# Reshaping a Minibinder for Ribosomal Protein eS17

The starting design is a 94-residue helical minibinder that rests its second and fourth helices against eS17, a protein of the small ribosomal subunit from Staphylothermus marinus. All structures and outcomes here are computed rather than measured, and real binding may differ.

Target sequence: MGKVRTKIVKRTARELLEKYPNLFTRDFEHNKKVVSKLIETKSKKLRNQIAGYITHLVGIKLKRQIQA

Starting binder sequence: PSQEDAERELRRAFRRIFNEAKRKKEDVSLLMKKIIQALQYVVRKYRRFAEFVLRLAHRLFTRMLPKVKHPSEKEKEAALDYLEYVIEQLRKAQ

Predicted structure:
Amino acid sequence: MGKVRTKIVKRTARELLEKYPNLFTRDFEHNKKVVSKLIETKSKKLRNQIAGYITHLVGIKLKRQIQA
Amino acid sequence: PSQEDAERELRRAFRRIFNEAKRKKEDVSLLMKKIIQALQYVVRKYRRFAEFVLRLAHRLFTRMLPKVKHPSEKEKEAALDYLEYVIEQLRKAQ
Repeated sequence: MGKVRTKIVKRTARELLEKYPNLFTRDFEHNKKVVSKLIETKSKKLRNQIAGYITHLVGIKLKRQIQA
Repeated sequence: PSQEDAERELRRAFRRIFNEAKRKKEDVSLLMKKIIQALQYVVRKYRRFAEFVLRLAHRLFTRMLPKVKHPSEKEKEAALDYLEYVIEQLRKAQ
């Protein structure tokens, strides 16, 4: 159960970031707002988890751009 | 450099970007990349008029975005949220 939810969160986050690479930021509260508009799930916990993982992925992306 | 020059340059840039997005049916992410790049450029070039440029950018964006048909309404709402976030960050940097 925990691994399945984590896998869904990570996959959904990657799909959102791939589709909308320029709508997300390092700011979790902003990302949470954007996810809530793009995803129609009733689960606030799931949306928050997705937004948190997107925030993490954006941080990794920006580190790679600075190092490049 | 005058406020009128900043206004003209921002209007021209946004008009060009939105016209291309409509013609090529560009995804909302690419549209926003171009919009933010243009906004940052004009704000930097006309720092003395930054607040005017930021307010104008919000007004132009809210008027022009509805004319682009292919993005969903949810995508347009997300794009506006992103623009407002960037405007606030640029305002804080002044």

Binder helix 2 lies along a target loop. Its V28 packs against target Y20, M32 against target L23, and K33 against target N22. Binder S29 touches target Y20 and P21 and forms hydrogen bonds with target N22.

On helix 4, binder Y82 lies against target N22, L23, T25 and H30, and binder Y85 against target T25, D27 and H30. Binder A78 meets target L38, while binder E75 touches and hydrogen-bonds to target Y20. Binder E77 and D81 both reach target K37, with D81 forming a salt bridge to it and also touching target K33. Binder K74 forms a salt bridge with target E40.

Each mutant is made from, and compared with, the best design so far, called the baseline. All substitutions are in the binder.

## 1. P71F

For P71F, the predicted call is worse. Position 71 lies in a binder loop, where neither proline nor phenylalanine makes a lasting contact with the target. Binder K74 gains a contact with target K37, which does not explain the decline. Proline restricts the backbone, so its removal may loosen the loop leading into helix 4. The starting design remains the baseline.

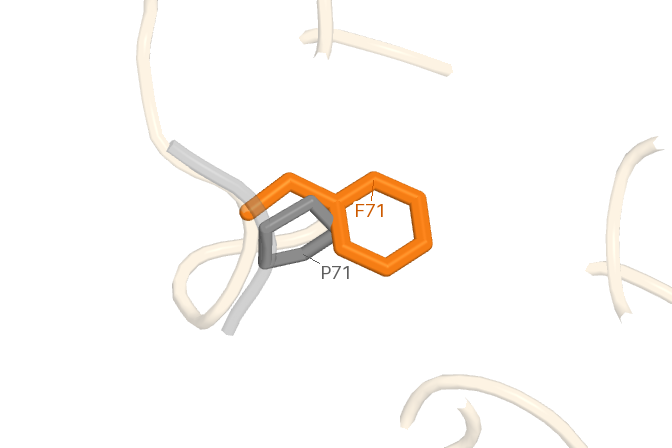
P71F, with the old side chain in gray and the new in orange; target residues are blue in these close-ups, but none is near enough to appear here. The close-ups each come from a single predicted structure, whose polar contacts are dashed; the text goes by what most predictions agree on, which may be fewer bonds.

## 2. D5E+I36T

Once D5E+I36T is introduced, the predicted interaction strengthens. Neither position 5 in helix 1 nor position 36 in helix 2 holds a contact with the target, before or after. The first substitution lengthens an acidic side chain, and the second makes a hydrophobic one smaller and more polar. Binder S29 loses some of its hydrogen bonding to target N22, so the contacts leave the gain unexplained. Both substitutions enter the baseline, and neither can be credited alone.

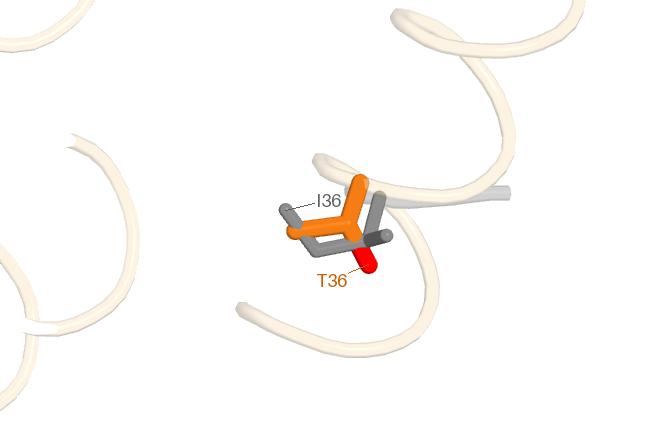
I36T, with no target residue close enough to draw.

## 3. H58Y+Y82E

Our model estimates that H58Y+Y82E greatly diminishes binding. Binder H58, in helix 3, has no regular partner on the target, whereas binder Y82 covers target N22, L23, T25 and H30. The mutant cannot be placed reliably, so its contacts are unknown. Exchanging a broad aromatic ring for a flexible, charged side chain is the likelier cause, although H58Y may contribute. Neither is kept.

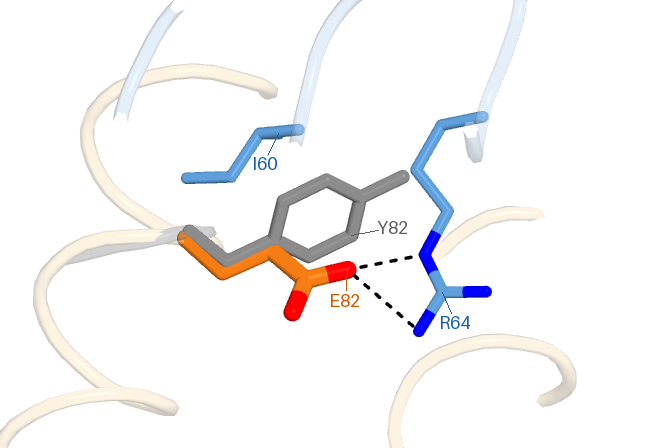
Y82E, with the old binder overlaid on the new pose and target I60 and R64 drawn.

## 4. P71F+Y82E

With P71F+Y82E, the binder is predicted to hold the target far less tightly. Again the tyrosine at 82 is gone, and no dependable binding position emerges. The loop substitution P71F does less harm alone, which suggests that Y82E accounts for the additional loss. A carboxylate is costly to withdraw from water and is a poor substitute for a ring lying against target L23 and H30. The baseline stands.

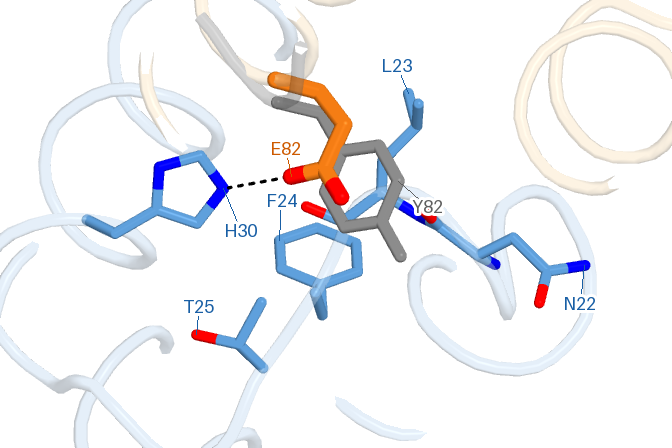
Y82E beside target N22, L23, F24, T25 and H30.

## 5. S29W+A78Y

For S29W+A78Y, computed binding is much lower. In the baseline, binder S29 fits against target Y20 and P21 and hydrogen-bonds to the backbone of target N22, while binder A78 touches target L38. With both enlarged, the placement of the binder is uncertain. Aromatic rings may prevent the close approach that small side chains allow, but the two effects cannot be separated. The pair is discarded.

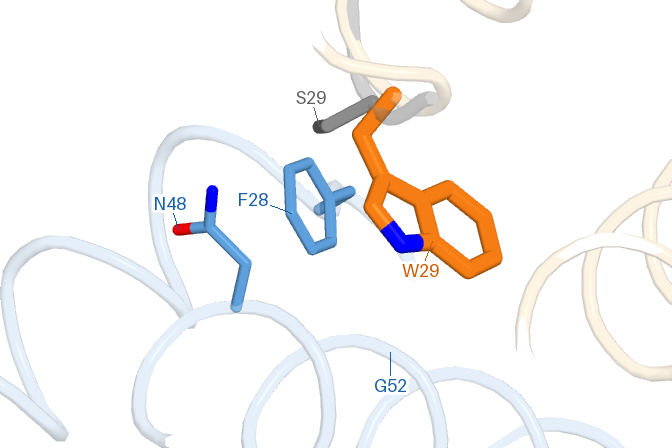
S29W, with the old binder superimposed on the new pose and target F28, N48 and G52 drawn.

## 6. Q3E+M64K

Q3E+M64K receives a predicted call of slightly worse. The pair adds a negative charge to helix 1 and a positive charge to helix 3. Neither position engages the target consistently in either design, so the contacts offer no reason for the small decline. The baseline is unchanged.

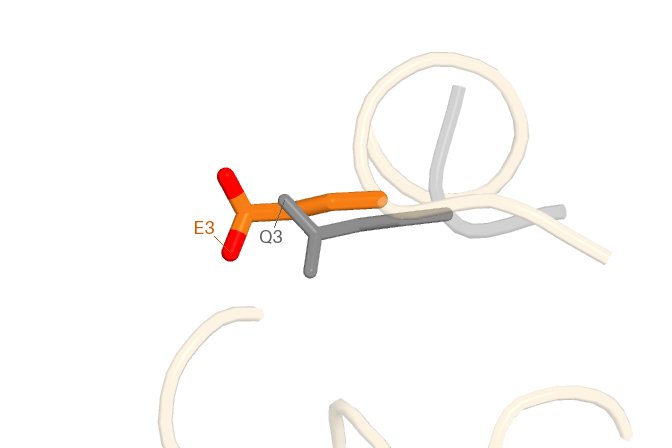
Q3E, with no target residue in drawing range.

## 7. V28W+E77Q

Once V28W+E77Q is introduced, the modelled interaction weakens sharply. Tryptophan keeps the contact that binder V28 makes with target Y20 and also reaches target L23. However, binder M32 loses L23, and binder S29 loses its packing on target Y20 and its bond to the backbone of target N22, although it gains a different hydrogen bond to that residue. On helix 4, glutamine only grazes target K37, where glutamate packs in the baseline.

The large ring may displace its neighbours, and removing a negative charge beside lysine may add to the cost. A contact gained at one position can thus accompany losses around it. Neither substitution is retained.

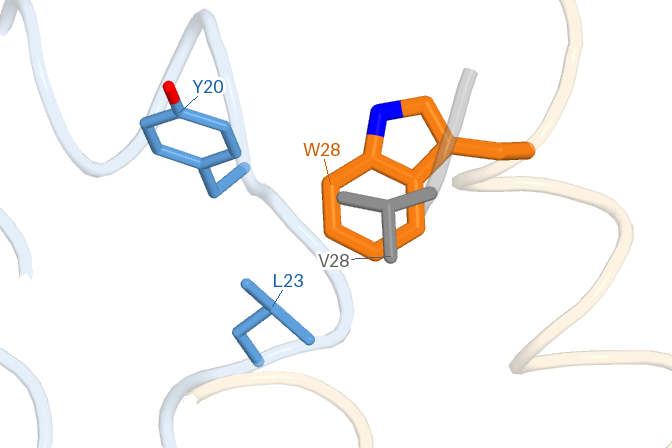
V28W with target Y20 and L23.

## 8. V28Y

Our model estimates that V28Y alone greatly diminishes binding. Valine packs against target Y20, whereas the tyrosine mutant has no trustworthy placement. Together with the tryptophan result, this suggests that position 28 has room for a compact hydrophobic group but not a large ring. Valine stays.

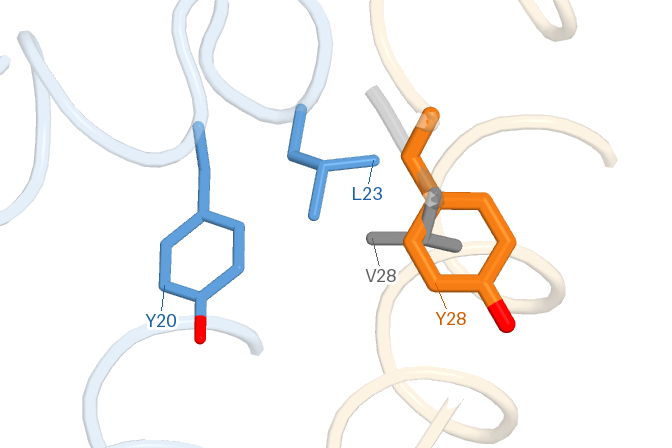
V28Y with target Y20 and L23.

## 9. S29L+Y85T

With S29L+Y85T, the binder is expected to bind far less tightly. Leucine adds bulk at 29 and lacks serine's hydroxyl for hydrogen bonding near target N22. Threonine at 85 is much shorter than the tyrosine that spans target T25, D27 and H30. Either change could be responsible, and the new complex is too uncertain to interpret. Both are set aside.

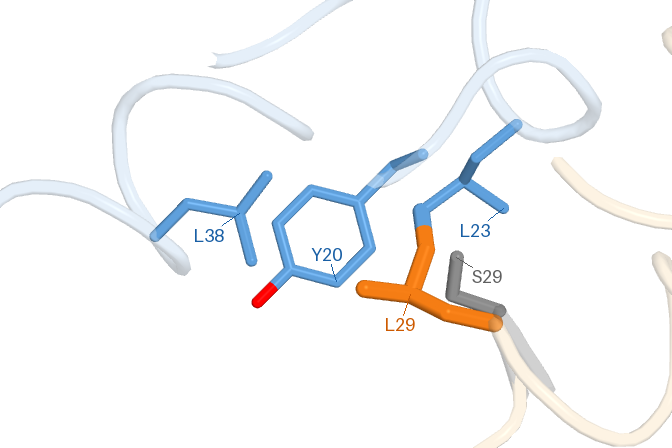
S29L, with the old binder overlaid on the new pose and target Y20, L23 and L38 drawn.

## 10. Y85S

For Y85S, predicted binding is much lower. This single change removes the ring that lies on target T25, D27 and H30, and the binder no longer finds a well-defined position. Serine and threonine both carry a hydroxyl, as tyrosine does, so what matters at 85 is probably the reach and flat surface of the ring. The baseline keeps Y85.

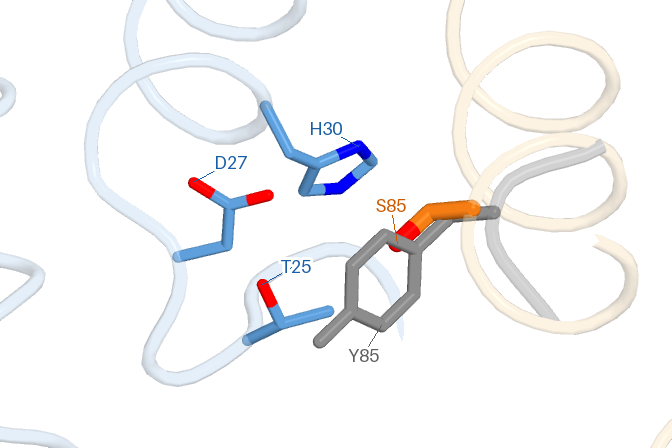
Y85S with target T25, D27 and H30.

## 11. M64K+P66K

The predicted call on M64K+P66K is slightly better. Both positions belong to helix 3, and neither has a persistent target contact before or after, so the interface does not explain the gain. Proline lacks the amide hydrogen used in helical hydrogen bonding, and lysine may suit position 66 better. Since M64K also appears in the slightly worse mutant 6, P66K is a plausible contributor, but it is not isolated. Both join the baseline.

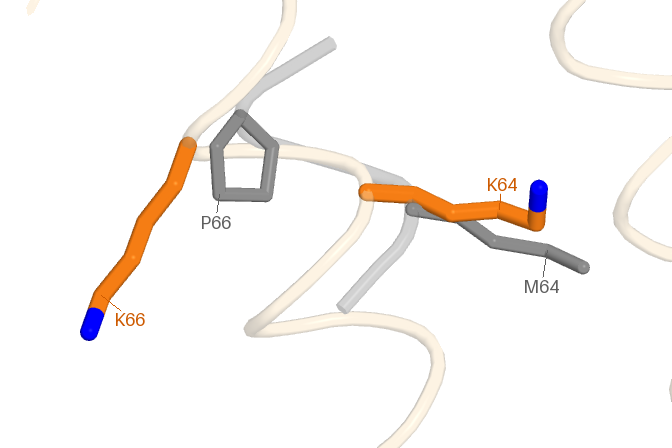
M64K+P66K, with no target residue near enough to show.

## 12. S29D+Y82N

Once S29D+Y82N is introduced, the computed interaction weakens greatly. Aspartate brings a charge to where serine bonds with the backbone of target N22, and it could repel a carbonyl oxygen there. Asparagine offers much less surface than tyrosine to target N22, L23, T25 and H30. No reliable complex is obtained, and the loss cannot be apportioned between them. The baseline holds.

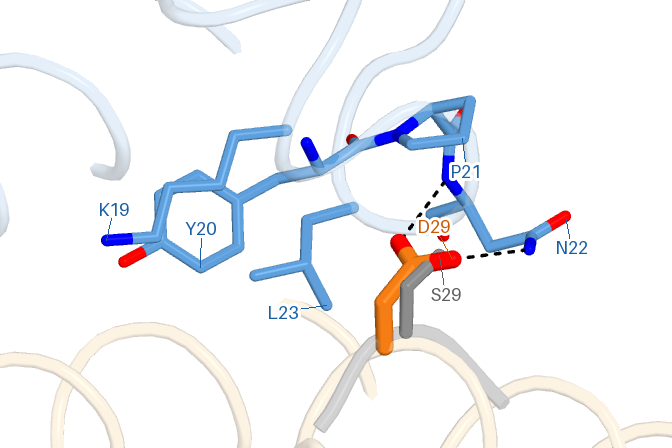
S29D with target K19, Y20, P21, N22 and L23.

## 13. D81V

Our model estimates that D81V boosts binding. In the baseline, this helix 4 aspartate forms a salt bridge with target K37. Valine instead packs against K33, V34 and K37 on the target helix, and binder E77 takes over the salt bridge.

Lysine is charged only at its tip. The hydrocarbon stems of the target lysines, together with target V34, offer a nonpolar patch that probably suits valine. The binder thus appears to gain packing while target K37 keeps an acidic partner. D81V is carried forward.

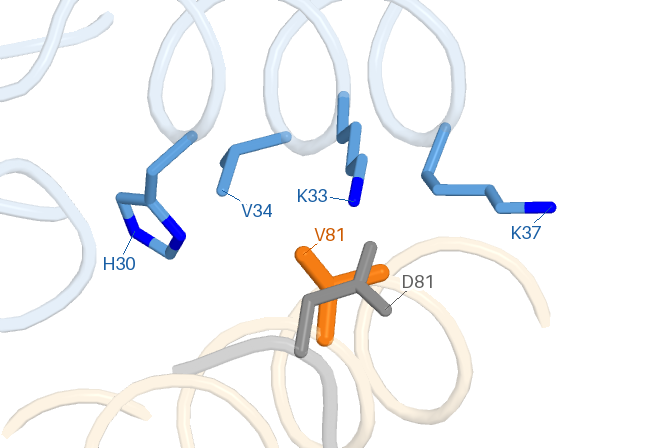
D81V with target H30, K33, V34 and K37.

## 14. F49Y

With F49Y, the binder is predicted to bind about as tightly as before. The substitution adds a hydroxyl to a loop residue, and neither ring maintains contact with the target. The baseline retains phenylalanine.

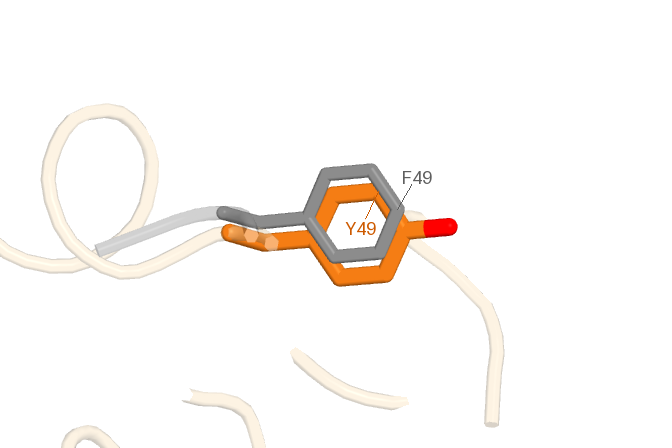
F49Y, with no target residue close enough to draw.

## 15. R48K+R55K

For R48K+R55K, modelled binding is essentially steady. Position 48 in a loop and position 55 in helix 3 both keep their positive charge, and neither has a stable target contact as arginine or lysine. The substitutions are not adopted.

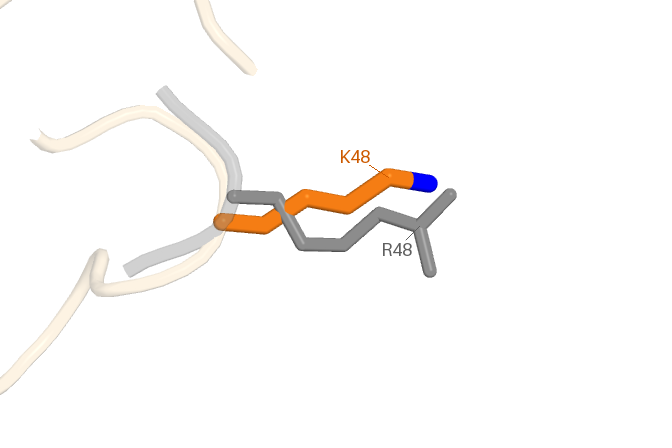
R48K, with no target residue in drawing range.

## 16. S29T+A78Y

For S29T+A78Y, the predicted call is far worse. In the current baseline, binder S29 touches target P21 and again has its fuller hydrogen bonding with target N22, while binder A78 rests on target L38. The mutant's position on the target is unresolved. Threonine preserves the hydroxyl and adds only a methyl group, so suspicion falls on A78Y, which is shared with mutant 5. Even a methyl group could crowd the target loop, however, and neither substitution is tested alone. Neither is kept.

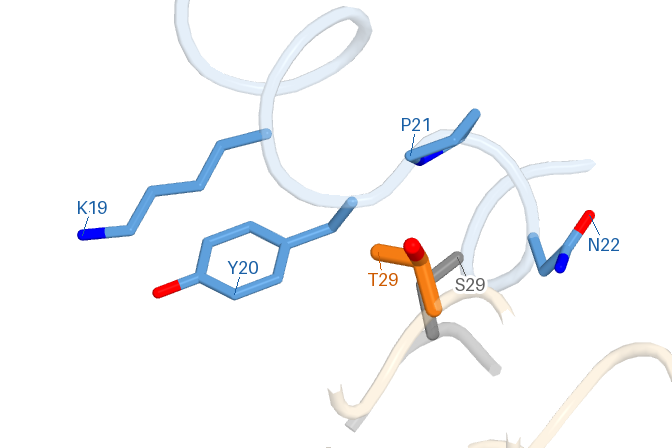
S29T with target K19, Y20, P21 and N22.

## The final design and the target's preferences

The best design is mutant 13, which carries D5E+I36T+M64K+P66K+D81V. It is predicted to bind far better than the starting design, and its interface is modelled with confidence.

Final binder sequence: PSQEEAERELRRAFRRIFNEAKRKKEDVSLLMKKITQALQYVVRKYRRFAEFVLRLAHRLFTRKLKKVKHPSEKEKEAALVYLEYVIEQLRKAQ

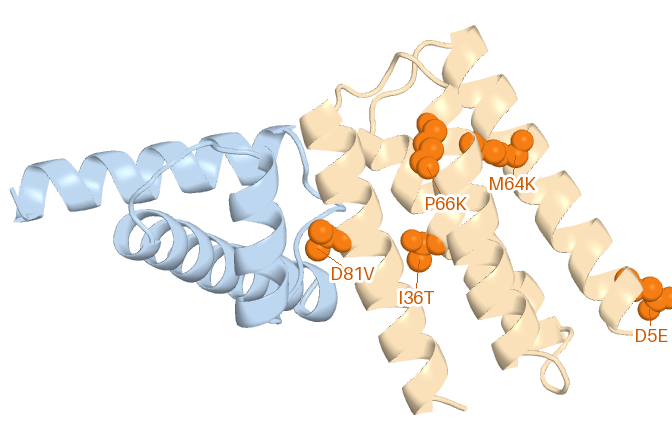
The final complex, with the target in pale blue, the binder in pale orange and side chains that differ from the start as orange spheres.

The predictions favor large aromatic side chains at binder positions 82 and 85, where tyrosines together cover target N22, L23, T25, D27 and H30. Along the target helix, they favor a compact hydrophobic residue at binder 81, with glutamate at 77 to pair with target K37. Beside the target loop, they favor valine at binder 28 and a small hydrogen-bonding serine at 29, while alanine at binder 78 fits against target L38. The evidence for 29, 77 and 78 comes from paired substitutions and is less certain. Binder M32 and E75 complete the interface at target L23 and Y20, but no alternatives are tested there.

The changes to avoid, according to these predictions, are bulky side chains at 28, 29 and 78 and smaller polar or acidic replacements for either tyrosine. Away from the interface, proline at 71 is preferred to phenylalanine, and other substitutions can shift predicted binding in either direction for reasons that the contacts do not reveal.